User: The target is D-ribose pyranase from Lactobacillus johnsonii.

Target sequence: MKKTGVMNSNISRVIADMGHMDWLGVGDAGTPVPAETEKIDLSVRPGLPSFIDVLEEVLKELEVQKMYIAEEIKTENPKQLEAIKRTVPNVEIEFIPHSELKKDLKSSKAFIRTGEETPYSNVILESGVVF

Starting binder: GEAERELERAEAELRRRLERRRAAFPEPYRRDPDSPFARRERRFLRDLSRRFRAFAPKLEQGASAAEREAFLRLNEAQIDAFVENIREQLRAAQ

Co-folded model of the target and the binder:
């Protein structure tokens, strides 16, 4: 049995298969997931698990070089944006329209759906190198 | 300066390397400017240009040969990783 790290078998599998430049989405309960993209649905009930708790656990296992976030988060959910920035103080963040982020999820290995209900709580994580 | 011209040549070589590899990809990758593949390539190339523009002042300010080599190796690795990522997505789409 795993002693530490992400215990969810689907998240662990996806992270283990990710190489440099691969994408992983993490987001709220309401964002539509493209049919091409594996959905890892962690939602239990509204608010559980929170987006930020899940993101923090993923970042413990995944080396991230860049992050894409919907630009609308700046005005519609600044508290979540600040929480995201605290988890990745040295990772480049690019803001793109939410409509484009949704289209870009087609290129992600998976999308981790949380129970988060606050708006625009979605990221695309771009995997970096560990050396 | 000469440092800037060296970086411009290196960036151009990496872009040519990507272009040569993309020419071997199947038609959906090459023909639909709104495909997920085309969108990702445009973003990747914009990011490449940003990284090179950000590094130029460091090189003018005396970045070491080791720092320059590491920067170039990282960007070469990103080209290779991007190409492999697209290949994997194209295989999965078939």
């Amino acid at each position: 049995m795993k002693k530490t790290g992400v215990m969810n078998s689907n998240i662990s599998r996806v992270i283990a298969d990710m190489g440099h430049m691969d994408w992983l989405g993490v987001g709220d309960a309401g964002t539509p997931v493209p049919a091409e993209t594996e959905k890892i649905d962690l939602s239990v009930r509204p608010g559980l698990p929170s987006f930020i708790d899940v993101l923090e656990e993923v970042l413990k296992e995944l080396e991230v070089q860049k992050m894409y976030i919907a630009e609308e988060i700046k005005t519609e959910n600044p508290k979540q944006l600040e929480a995201i920035k605290r988890t990745v103080p040295n990772v480049e963040i690019e803001f793109i329209p939410h409509s484009e982020l949704k289209k870009d999820l087609k290129s992600s290995k998976a999308f981790i759906r949380t129970g988060e209900e606050t708006p625009y709580s979605n990221v695309i994580l771009e995997s970096g190198v560990v050396f | 300066g000469e440092a800037e011209r060296e970086l411009e040549r290196a960036e151009a070589e990496l872009r040519r390397r990507l272009e040569r590899r993309r020419a071997a990809f199947p038609e959906p990758y090459r023909r639909d400017p709104d495909s997920p593949f085309a969108r990702r390539e445009r973003r990747f190339l914009r990011d490449l240009s940003r990284r090179f523009r950000a590094f130029a002042p460091k090189l003018e300010q005396g970045a070491s040969a080791a720092e320059r080599e590491a920067f170039l190796r990282l960007n070469e690795a990103q080209i290779d990783a991007f190409v492999e990522n697209i290949r994997e997505q194209l295989r999965a789409a078939q």

Model: All structures and outcomes here are computed predictions, untested by experiment.

User: I'm curious whether the binder replacement Q78I leaves the target bound more firmly than our baseline, the starting design, does.

Model: No, less firmly, by prediction. Gln78, on binder helix 4, hydrogen-bonds to target Gln65. Isoleucine's side chain cannot do that, but this candidate's placement is too uncertain to establish a cause.

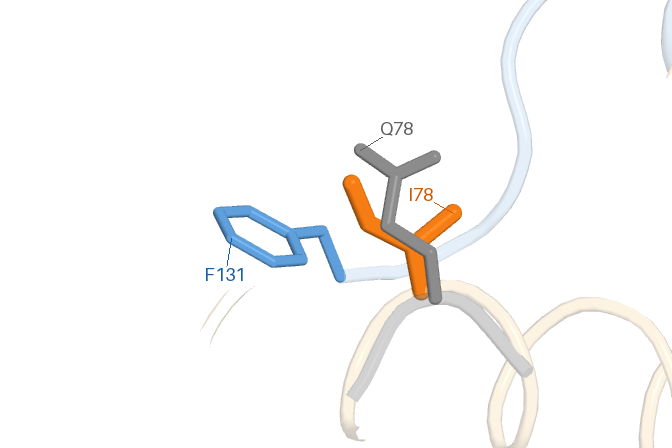
Q78I near target Phe131, with the old binder overlaid on the new pose, the old side chain gray, the new one orange and target residues blue. Each close-up shows one of several predicted models, with close polar atoms joined by dashes; the text goes by what most predictions agree on, which may be fewer bonds.

User: True or false: compared with the baseline, N85S changes binding very little.

Model: False; predicted binding improves, making this the baseline. On helix 4, serine keeps asparagine's hydrogen bond to target Asp22 and adds packing against neighboring Met21. The shorter polar side chain probably fits more snugly.

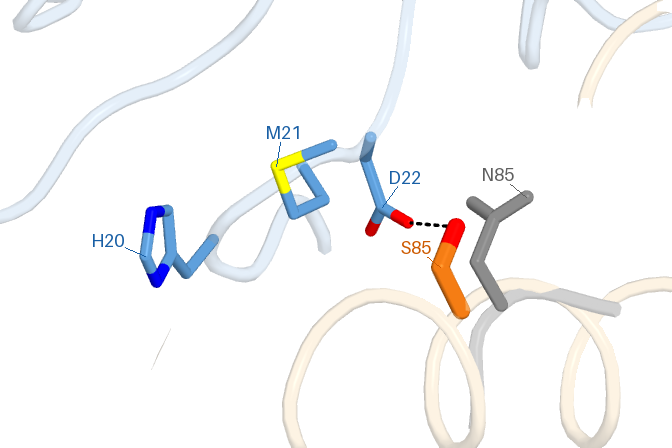
N85S beside target His20, Met21 and Asp22.

User: How should P36L rank against the baseline in binding?

Model: Level with it in the predictions, so proline stays. Pro36, on binder helix 3, rests against target Lys106 and hydrogen-bonds through its backbone to Ser107. Leucine lies against both without that bond, apparently an even trade.

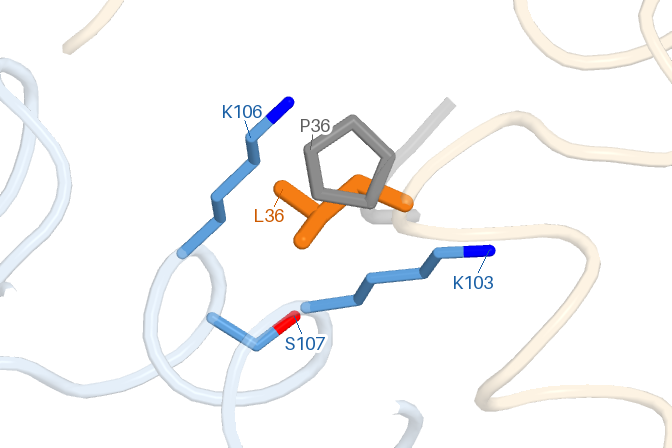
P36L with target Lys103, Lys106 and Ser107.

User: Does R40N/F82L hold the target more firmly than the baseline does?

Model: No, far less firmly, as modelled. In the baseline, helix 3's Arg40 hydrogen-bonds to the target's Met21 backbone and lies against its Trp23 and Ser107, while helix 4's Phe82 also meets Met21. Smaller side chains may forfeit that support, but the candidate cannot be placed reliably, and neither replacement can be blamed alone.

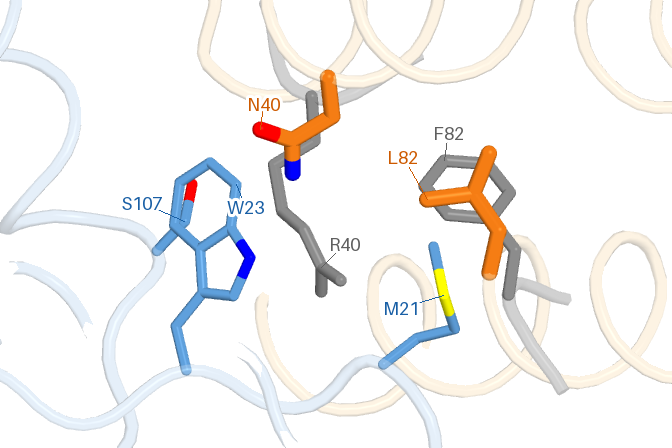
R40N/F82L with target Met21, Trp23 and Ser107.

User: True or false: P36A makes little difference to the baseline's binding.

Model: True, as computed, and proline is kept. Alanine still touches target Lys106 but drops the backbone hydrogen bond to Ser107, suggesting that bond matters little.

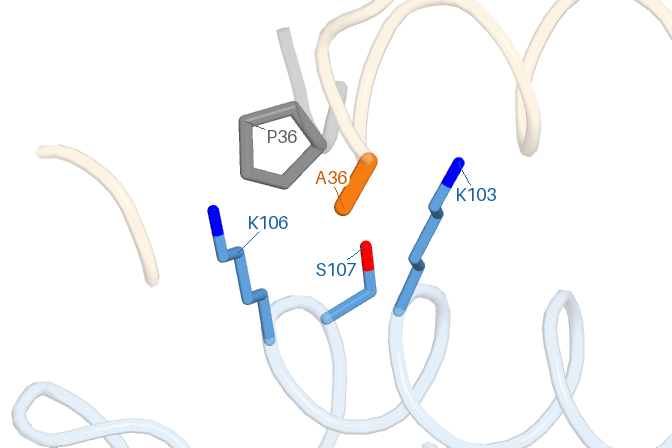
P36A with target Lys103, Lys106 and Ser107.

User: Where does Q89R rank against the baseline?

Model: Above it in predicted binding, so it is carried forward. Gln89, on binder helix 4, contacts only target Ser107. Arginine hydrogen-bonds to the target backbone at Glu36, Lys106 and Ser108, and lies along Ser107 through Lys109. Its length and multiple hydrogen-bond donors plausibly suit these backbone carbonyls.

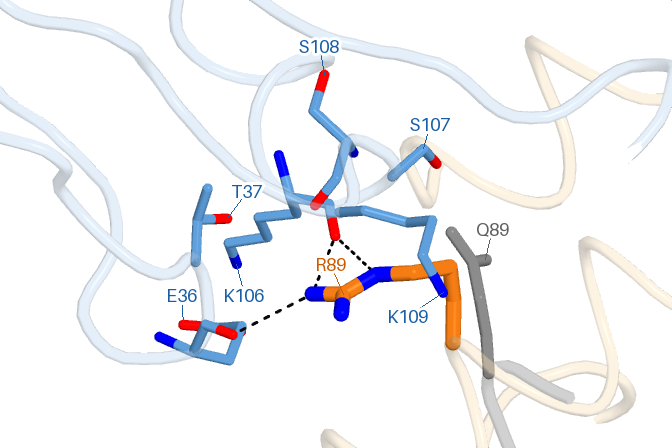
Q89R among target Glu36, Thr37 and Lys106 through Lys109.

User: I'd like to know whether E88Y grips the target more firmly than the baseline.

Model: No, the predicted grip is weaker. Glu88, on binder helix 4, forms a salt bridge with target Lys109, though it sits near the like-charged Asp22. Tyrosine merely grazes Lys109, so it seems to remove the repulsion without replacing the attraction.

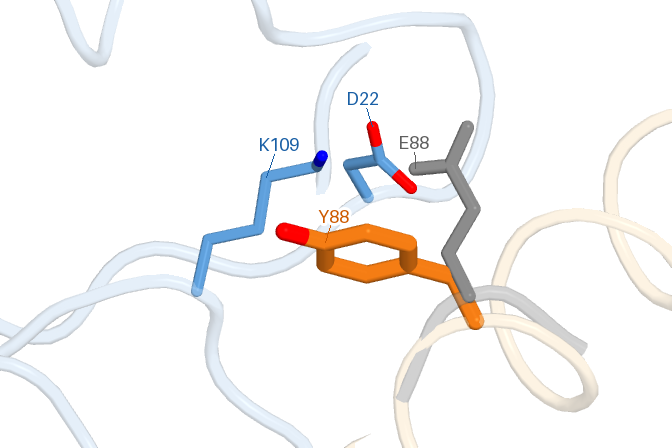
E88Y with target Asp22 and Lys109.

User: True or false: R31E leaves binding close to the baseline's.

Model: True, by prediction, and arginine stays. Neither side chain at this helix 2 position makes lasting contact with the target, which probably explains why reversing the charge is tolerated.

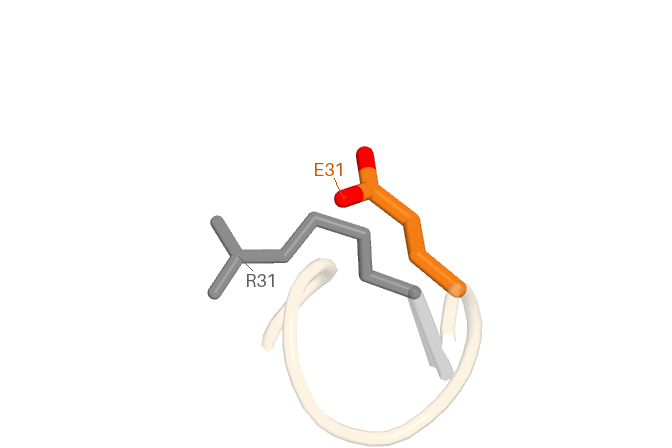
R31E, with no target residue near enough to draw.

User: How should the R89S candidate rank against the baseline?

Model: Below it in computed binding. Serine only brushes target Ser107 and loses arginine's hydrogen bonds to the backbone of Glu36, Lys106 and Ser108. That supports the idea that reach matters here.

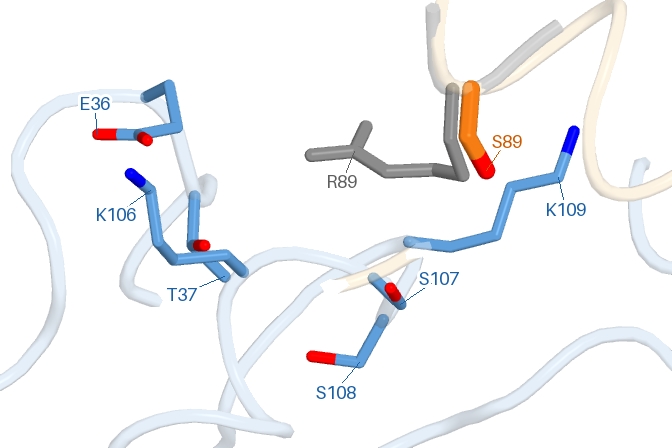
R89S among target Glu36, Thr37 and Lys106 through Lys109.

User: I'm curious whether D47S/E88R binds more firmly than the baseline.

Model: Yes, more firmly in the predictions, and both replacements join the baseline. On binder helix 3, Asp47 forms a salt bridge with target Lys66 but sits near acidic Glu92 and Glu94; serine hydrogen-bonds to Lys66 without that repulsion. Binder Arg88 gives up glutamate's bridge to target Lys109, pairing instead with Asp22, touching Gly19 and hydrogen-bonding to the His20 backbone. Both plausibly improve the charge match, but their contributions cannot be separated.

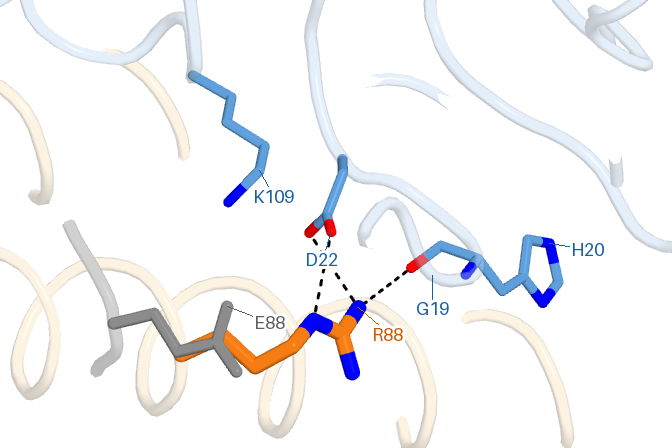
E88R with target Gly19, His20, Asp22 and Lys109.

User: True or false: A81G hardly alters binding relative to the baseline.

Model: False, narrowly; predicted binding improves slightly, and this becomes the baseline. Alanine on helix 4 sits against target His20 and Met21, which glycine scarcely reaches. The extra room may help, though the contacts don't explain the gain.

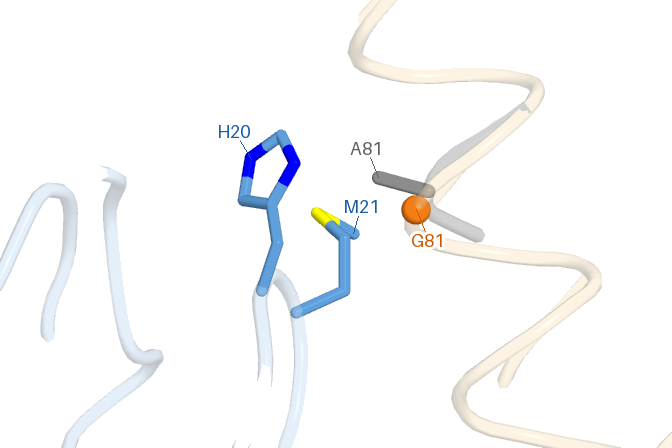
A81G beside target His20 and Met21.

User: Where does R89D stand against the baseline?

Model: Below it in modelled binding. Aspartate gains a salt bridge to target Lys109 but loses arginine's hydrogen bond to the Lys106 backbone, and binder Ser85 loses its bond to the target's Met21 backbone. The new charge pair apparently cannot make up for those.

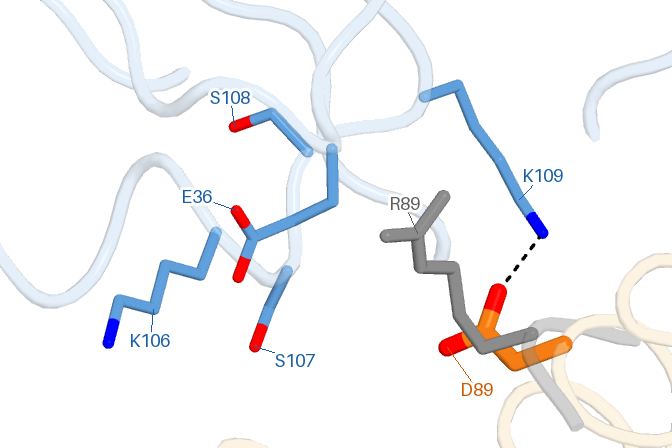
R89D among target Glu36 and Lys106 through Lys109.

User: Is the target held more firmly with Q78F than with the baseline?

Model: No, about as firmly, by prediction, so glutamine stays. Here binder Gln78 hydrogen-bonds to target His20 and Gln65. Phenylalanine instead leans on His20, and that aromatic contact may offset the lost bonds.

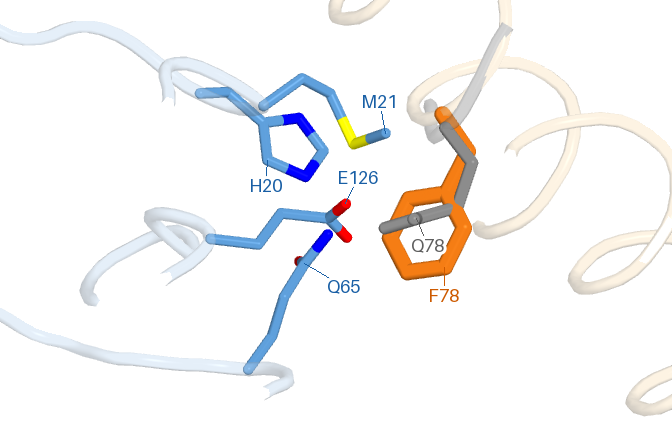
Q78F with target His20, Met21, Gln65 and Glu126.

User: True or false: compared with the baseline, P36Q changes binding very little.

Model: True, as modelled, and the baseline stands. Glutamine keeps proline's contacts with target Lys106 and Ser107 and adds packing on the latter. Binder Asp34 gains a salt bridge to target Lys106 while binder Arg43 loses one to target Glu100, perhaps cancelling out.

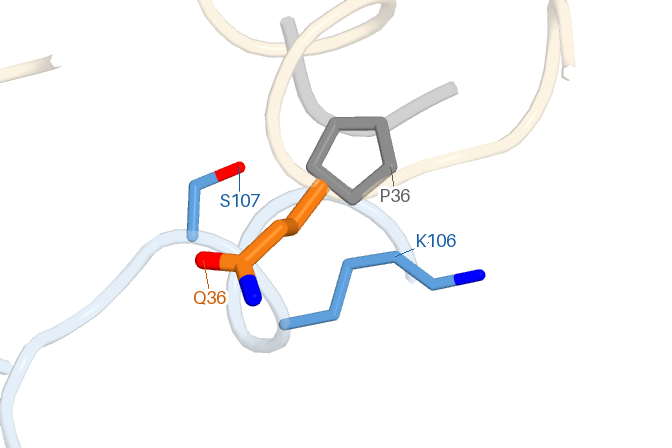
P36Q beside target Lys106 and Ser107.

User: How does Q78M rank against the baseline?

Model: Below it in expected binding. Methionine loses glutamine's hydrogen bonds and only skims target His20, Met21 and Gln65. Unlike phenylalanine, it seems to offer too little packing in return.

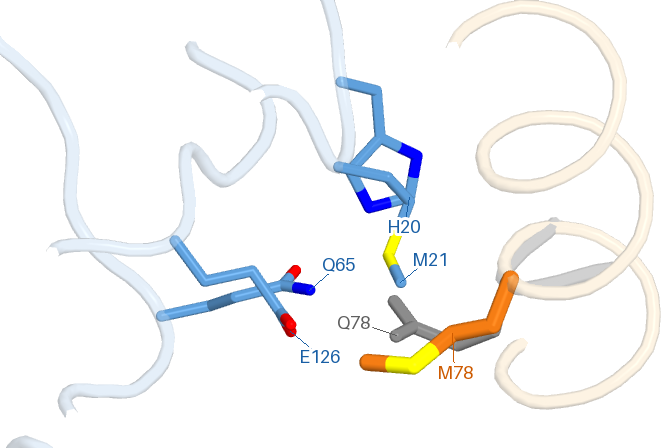
Q78M with target His20, Met21, Gln65 and Glu126.

User: I wonder whether S47H/G81Y leaves the target bound more firmly than the baseline does.

Model: No, less firmly, according to the predictions. Binder His47 keeps serine's hydrogen bond to target Lys66 and adds one to Glu94, while binder Tyr81 presses on target His20 and Met21, which glycine hardly met. However, binder Arg39 loses its hydrogen bond and salt bridge to target Glu100. The added bulk may shift the binder, though either replacement could be responsible.

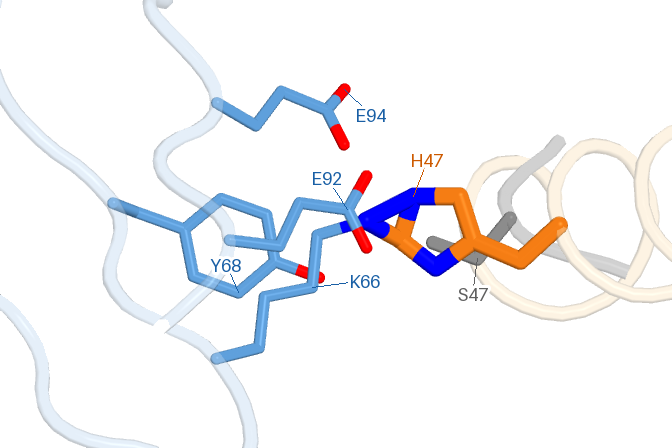
S47H with target Lys66, Tyr68, Glu92 and Glu94.

User: Which candidate ranks best overall?

Model: The one carrying D47S/A81G/N85S/E88R/Q89R. It is predicted to bind far better than the start, with moderate confidence in its modelled interface.

Its sequence: GEAERELERAEAELRRRLERRRAAFPEPYRRDPDSPFARRERRFLRSLSRRFRAFAPKLEQGASAAEREAFLRLNEAQIDGFVESIRRRLRAAQ

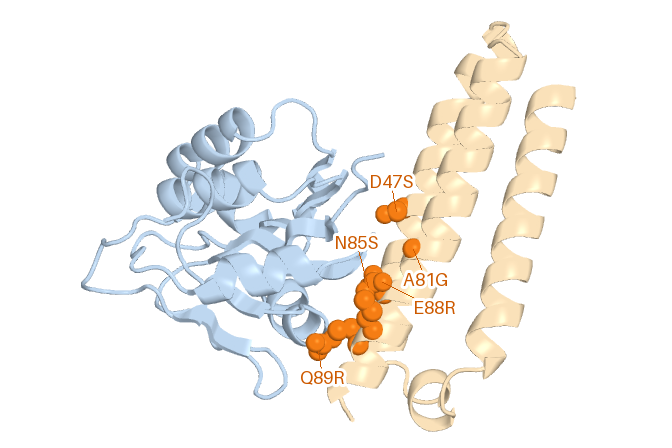
The whole final complex, with the target pale blue, the binder pale orange and side chains that differ from the start as orange spheres.

User: What does this target want from a binder?

Model: The predictions favor an arginine-rich face on binder helices 3 and 4, with small residues where they approach the target closely. On helix 4, the clearest preferences are serine at 85, against target Met21 and Asp22, and arginine at 89, reaching the target backbone around Lys106. Glycine at 81 helps slightly. Arginine at 88, facing target Asp22, and neutral serine at 47, beside target Lys66, are favored as a pair.

The modelled interface also rests on binder Arg39 and Arg43 pairing with target Glu100 and Asp104, binder Arg50 pairing with target Glu94, and binder Arg40, Phe44 and Phe82 gathering around target Met21, though none of these is varied alone. Binder position 78 accepts glutamine or phenylalanine, while 31 and 36 tolerate the replacements tried.

The predictions argue against isoleucine or methionine at 78, tyrosine at 88, short side chains at 89, shrinking 40 and 82 together, and enlarging 47 and 81 together.